Substitutions in a minibinder against an archaeal NIPSNAP protein

The target, a NIPSNAP domain-containing protein from a Hadesarchaea archaeon: MIYELRSYTVRPGKLRDFLLFYRDKAMPLGAEKLRGRGEPVGHWITKYREVVDLDGEARVVEEEEVTYMLAFESREKREEFWEDFLGSEEWQRLMPEWLTLVRRMDNRLLEPTELP

The starting 71-residue minibinder: MTEEEREELLRKAREAIEKAIAGGADPDKILVVPFVAPDPDDPDKELLVYAIYFPVEGTYSFFILRRPAQQ

The site was largely helical, spanning target residues R78 to T100, with neighboring strands and a loop alongside. The binder met it with three strands and their loops. All structures and binding effects were computed, not measured. Each mutant was compared with the parent sequence, meaning the best design up to that point.

The first mutant was K29R/D41N, in the binder's loops. K29 grazed target E83, and D41 had no steady partner. Carrying these substitutions, the binder was predicted to bind worse than the parent. It found no reliable pose, leaving the cause unclear.

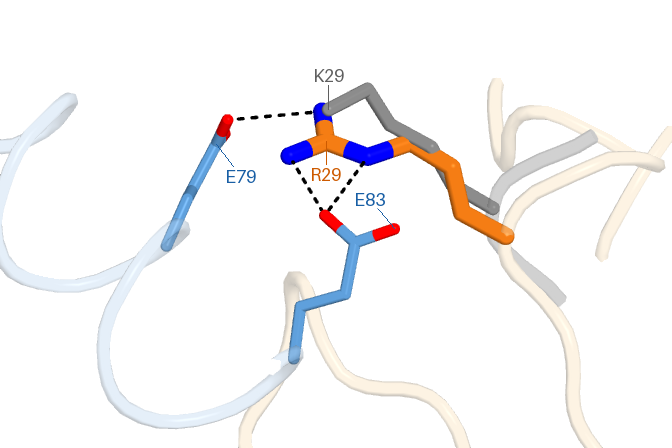
K29R near target E79 and E83, with the old side chain gray, the new one orange and target residues blue. Dashes in these pictures mark polar contacts in a single prediction; some don't hold up in repeat predictions, and the text doesn't count them.

In V56Q/F62Y, the loop valine had brushed target R78 and the third-strand phenylalanine had rested on target W98. The predicted interaction gained greatly in strength, and this became the parent sequence. Q56 still only brushed R78, while Y62 shifted to target M95 and M105. Binder K29 gained a salt bridge to target E79, and binder Y53 a hydrogen bond to the E83 backbone. These may have helped, but neither substitution could be credited alone.

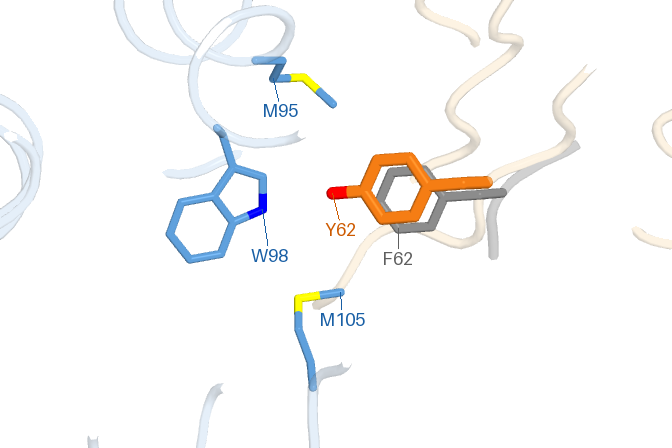
F62Y with target M95, W98 and M105.

L31I/Y53M changed the first and second strands. L31 lay against target G87, while Y53 covered W82, E83 and L86. The pair was a large setback for predicted binding. I31 moved to target L86, and M53 touched L86 and M95. Methionine cannot replace tyrosine's hydrogen bond to the E83 backbone, which may explain part of the loss.

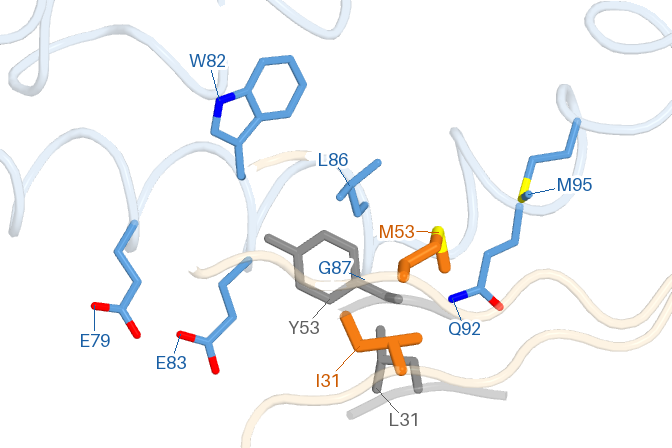
Y53M and L31I with target W82, E83, L86, G87 and M95.

K29R/F35Y/G58H altered the salt bridge to target E79, a first-strand ring lying on M95, P96 and L99, and a loop glycine whose backbone bonded to target R6. This binder was predicted to bind far worse than the parent. No dependable pose emerged. A hydroxyl may suit that greasy patch poorly, though either accompanying substitution could have been responsible.

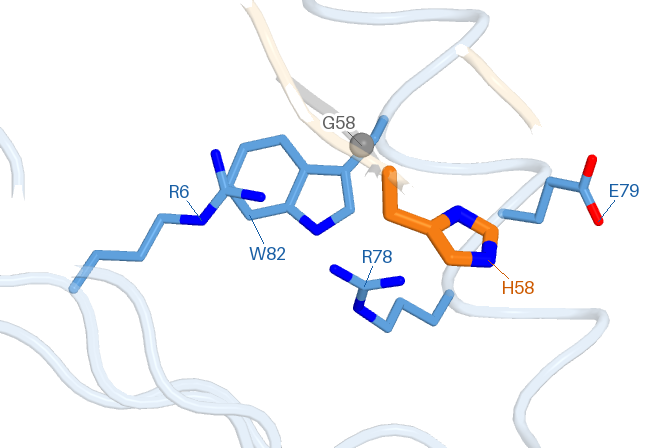
G58H, laid onto the parent's pose, with target R6, R78, E79 and W82.

In K19E/L31K/A37V, helical K19 had no steady contact, while first-strand L31 and A37 touched target G87 and P96, respectively. The modelled interaction lost strength. E19 stayed unengaged, K31 skimmed G87 and Q92, and V37 added T100. Binder D41 paired with target R11, but losing the K29 salt bridge and Y53's hold on W82 and the E83 backbone perhaps outweighed the gains.

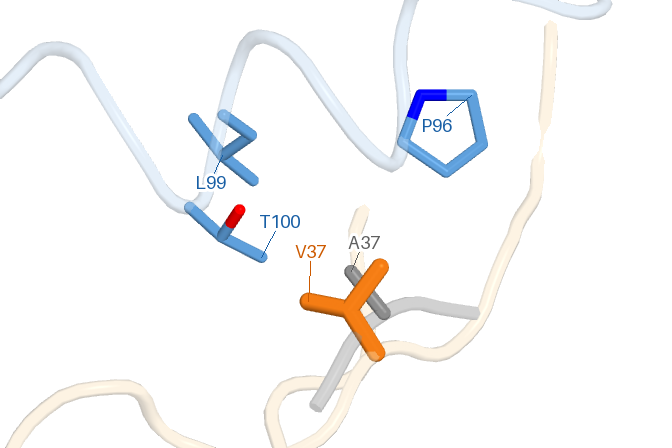
A37V with target P96, L99 and T100.

I21L/Y60E/S61D changed two residues without steady partners, plus loop residue Y60, which lay on target L86 and M95 and bonded to the L86 backbone. Predicted binding suffered a large setback, and no trustworthy pose remained. Putting a charge against nonpolar side chains was a plausible cause.

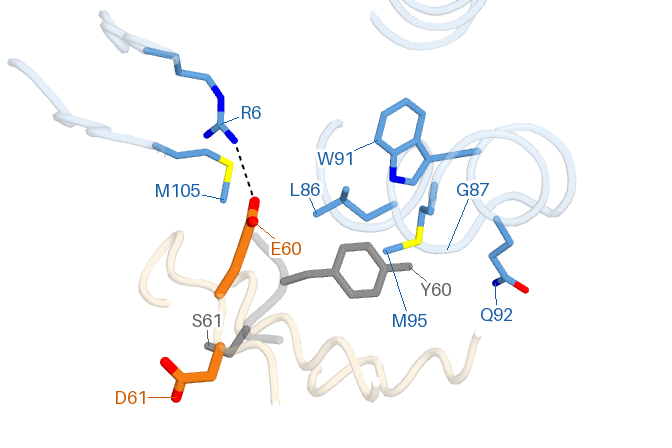
Y60E and S61D with target R6, L86, Q92 and M95.

In V33H/T59L, the first-strand valine had rested on target Q92, and the loop threonine had lightly touched R6, L86, M105 and N107. The mutant was expected to bind far worse than the parent. It could not be placed confidently; the larger side chains may have lacked room.

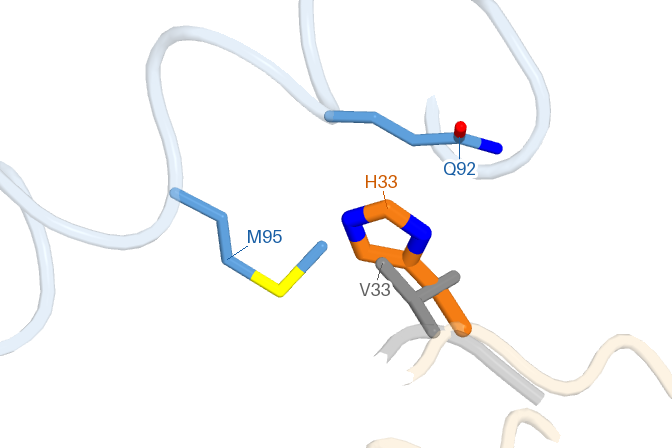
V33H with target Q92 and M95.

K29R/F35Q revisited the lysine paired with target E79 and the ring on M95, P96 and L99. The computed interaction weakened sharply, with no settled pose. Polar glutamine probably covers that patch poorly, but K29R had appeared in every pose-losing mutant that changed F35 and remained a suspect.

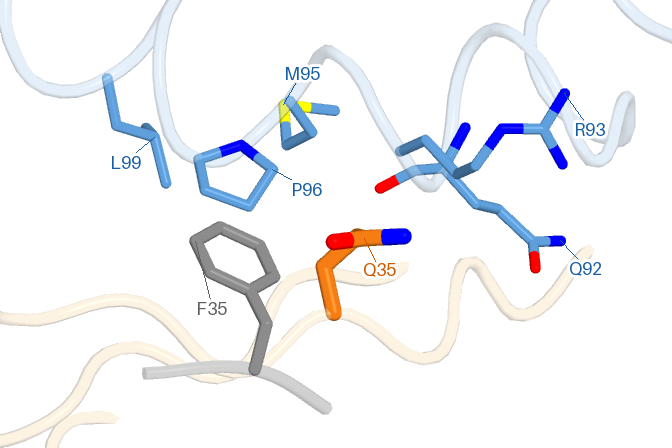
F35Q with target M95, P96 and L99.

I52V/Y53R/Y62F changed three strand residues. I52 had no steady partner, Y53 lay on target W82, E83 and L86, and Y62 touched M95 and M105. The set improved predicted binding and became the parent sequence, with Q56 retained. V52 stayed unengaged and F62 returned to target W98. R53 kept W82 and L86 and formed a salt bridge with E79, while binder K29 now paired with E83 and Q56 gained a backbone hydrogen bond to E79. Arginine likely fits because its long stem covers nonpolar surface while its tip reaches an acid.

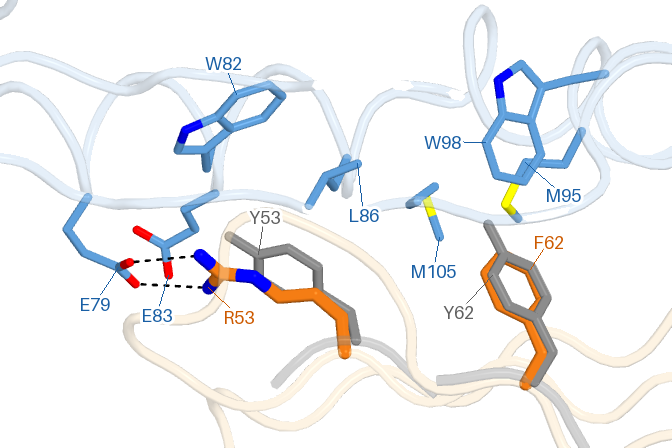
Y53R and Y62F with target E79, W82, L86, M95, W98 and M105.

In K29Q/F35L/P40L, K29 had paired with target E83, F35 had covered M95, P96 and L99, and loop P40 had touched R11 and T100. Carrying these, the binder was predicted to bind far worse. Q29 lost its partner, L35 kept only M95, and L40 only T100. Lost charge pairing and thinner coverage probably both mattered.

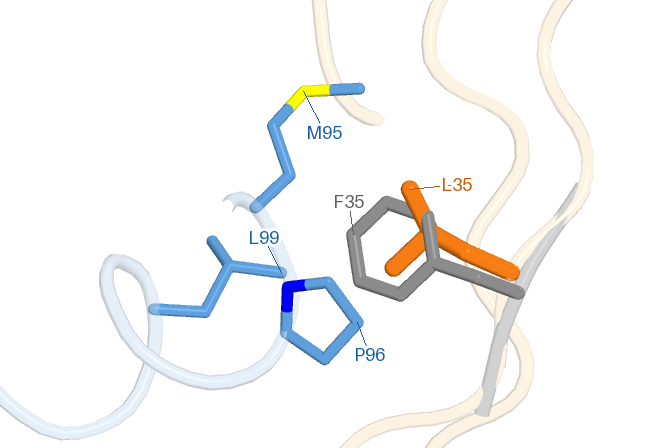
F35L with target M95, P96 and L99.

Q56H/G58W altered loop residues whose backbones bonded to the target, Q56 to R78 and E79, and G58 to R6. The predicted interaction lost much of its strength. H56 bonded to E79, and W58 kept the R6 bond while spreading over target E4, R78 and N107 to L109. However, binder K29 and R53 lost their salt bridges, suggesting that the added bulk displaced more useful contacts.

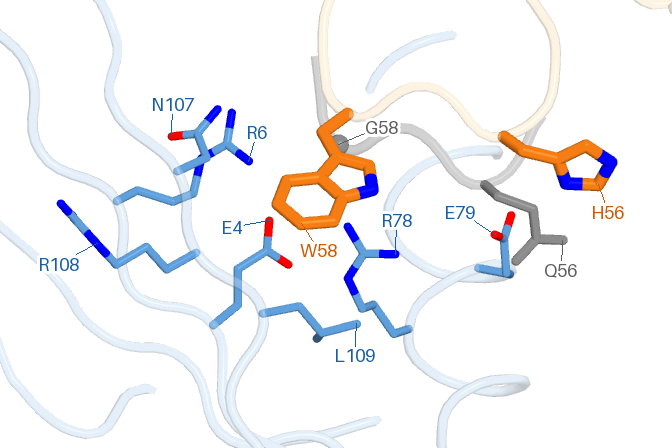
G58W and Q56H with target E4, R6, R78, E79 and N107.

In E57L/Y60L, loop residue E57 had only skimmed target R78, E79, W82 and L86, whereas Y60 lay on L86 and M95 and bonded to Q92 and the L86 backbone. This was a major setback for modelled binding. L57 had no steady contact, L60 kept only L86, and binder G58 and T59 lost their contacts. The tyrosine may have anchored the whole loop.

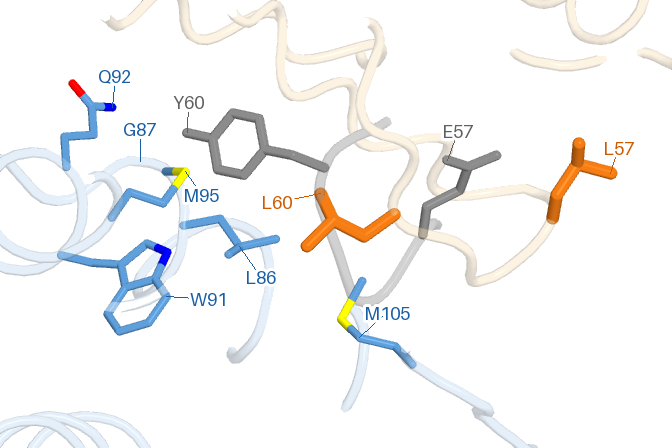
Y60L and E57L with target L86, Q92 and M95.

V36T/A37N/V49A changed strand residues: V36 brushed target P96, A37 rested on it, and V49 grazed L99. The mutant was predicted to bind far worse and had no reliable pose. Adding polarity and trimming a valine may have disturbed the nonpolar contact or the binder's own sheet.

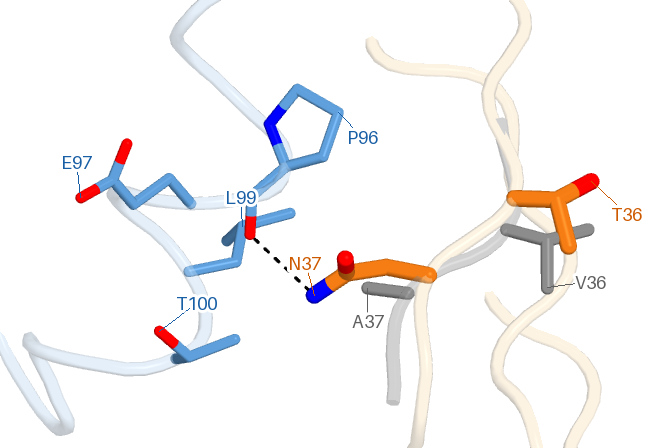
A37N and V36T with target P96, L99 and T100.

K29Y/E57F/Y60I replaced the lysine paired with target E83, the loosely touching glutamate, and the tyrosine on L86, Q92 and M95. The computed interaction was much weaker, and no confident placement resulted. The new side chains could supply neither the salt bridge nor tyrosine's hydroxyl at position 60, a possible explanation.

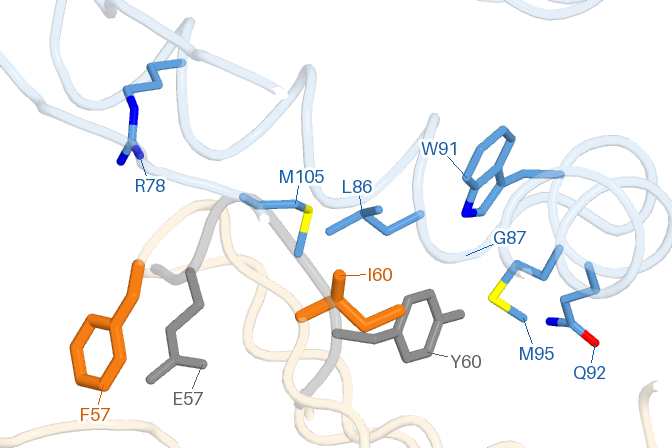
Y60I and E57F with target R78, L86, Q92 and M95.

In Q56E/T59S/Y60M, Q56 had bonded to target R78 and E79, T59 had touched M105, and Y60 had engaged L86, Q92 and M95. The set was a setback for predicted binding. E56 kept the backbone bonds but brought a like charge near E79, and S59 kept M105. M60 preserved the nonpolar contacts without the hydrogen bonds, perhaps limiting the damage.

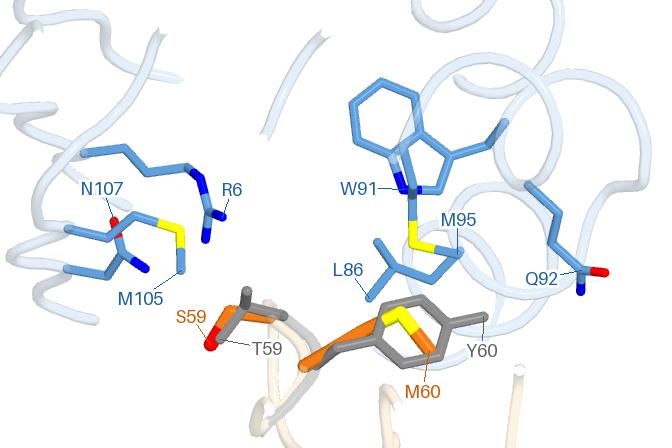
Y60M and T59S with target L86, Q92, M95 and M105.

R53N/Q56F/F62I changed the arginine on target E79, W82 and L86, the glutamine on R78 and E79, and the ring on W98. This binder was expected to bind far worse than the parent. N53 reached only L86, F56 and I62 barely met their former partners, and binder Y60 lost its hydrogen bonds. Asparagine was probably too short, as well as uncharged, to stand in for arginine.

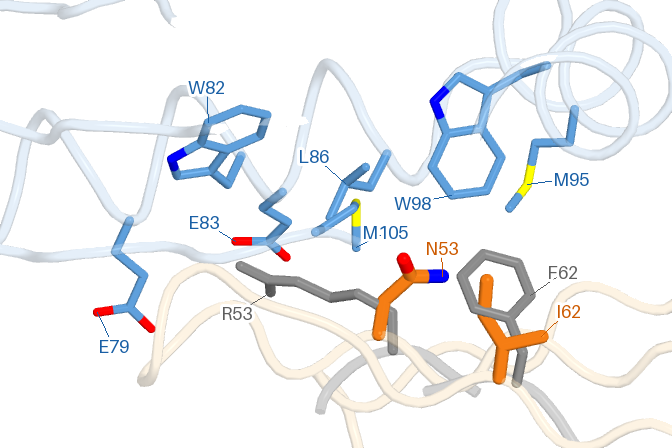
R53N and F62I with target E79, W82, L86 and W98.

In L47Y/T59K/Y60K, second-strand L47 had touched target L99, T59 had touched M105, and Y60 had lain on L86 and M95. The modelled interaction weakened greatly and gave no dependable pose. Adjacent positive charges may have been unwelcome beside these nonpolar residues and target R6.

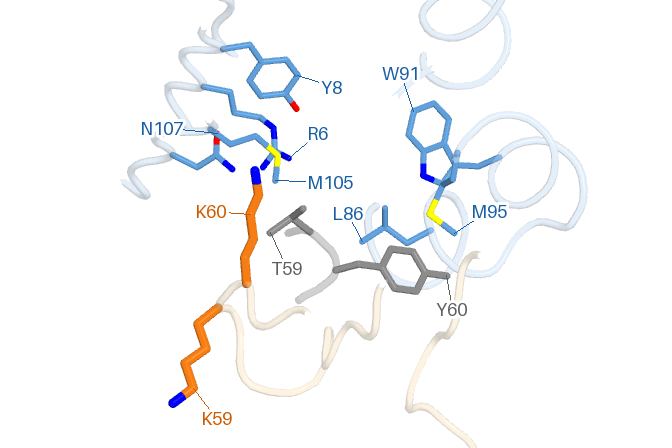
Y60K and T59K, laid onto the parent's pose, with target R6, L86, M95 and M105.

P40L/L47P/R53T altered the contacts with target R11 and T100, with L99, and with E79, W82 and L86, respectively. Predicted binding took a large setback, and the pose was uncertain. Proline can disrupt a strand and threonine cannot form a salt bridge, so either might have contributed.

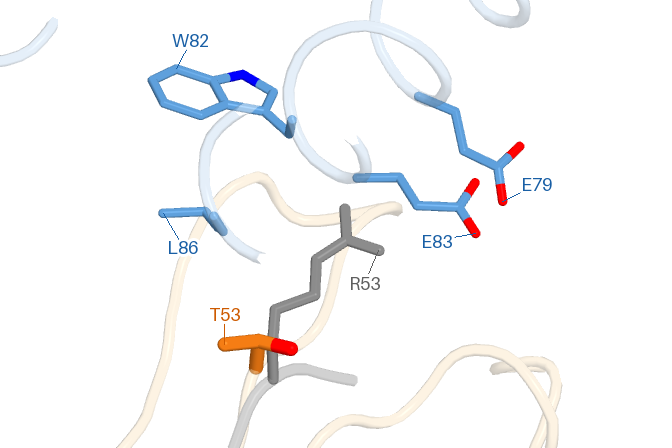
R53T with target E79, W82, E83 and L86.

The best design carried I52V/Y53R/V56Q. It had a confident modelled interface and was predicted to bind far better than the start.

Its sequence: MTEEEREELLRKAREAIEKAIAGGADPDKILVVPFVAPDPDDPDKELLVYAVRFPQEGTYSFFILRRPAQQ

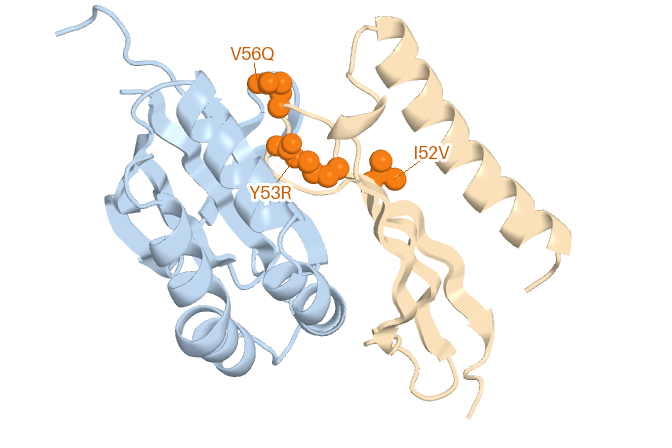
The final complex, with the target pale blue, the binder pale orange and side chains that differ from the start as orange spheres.

Because substitutions always came in groups, the preferences at single positions are inferences. The predictions favor nonpolar coverage of target M95, P96, W98 and L99, with phenylalanine at binder position 35, an aromatic ring at 62, and support from V33, A37, L47 and I64. They favor tyrosine at 60, which combines packing on target L86 and M95 with hydrogen bonds; every mutant replacing it fared worse.

At the target's acidic E79 and E83, the predictions favor lysine at binder position 29 and arginine at 53, whose length also covers W82 and L86. Glutamine at 56 and glycine at 58 suit the loop that bonds through its backbone to target R78, E79 and R6. They disfavor bulk at 58, an acid at 56, shorter side chains at 53, polar groups at 35, charges at 60, and new contacts gained at the expense of the salt bridges.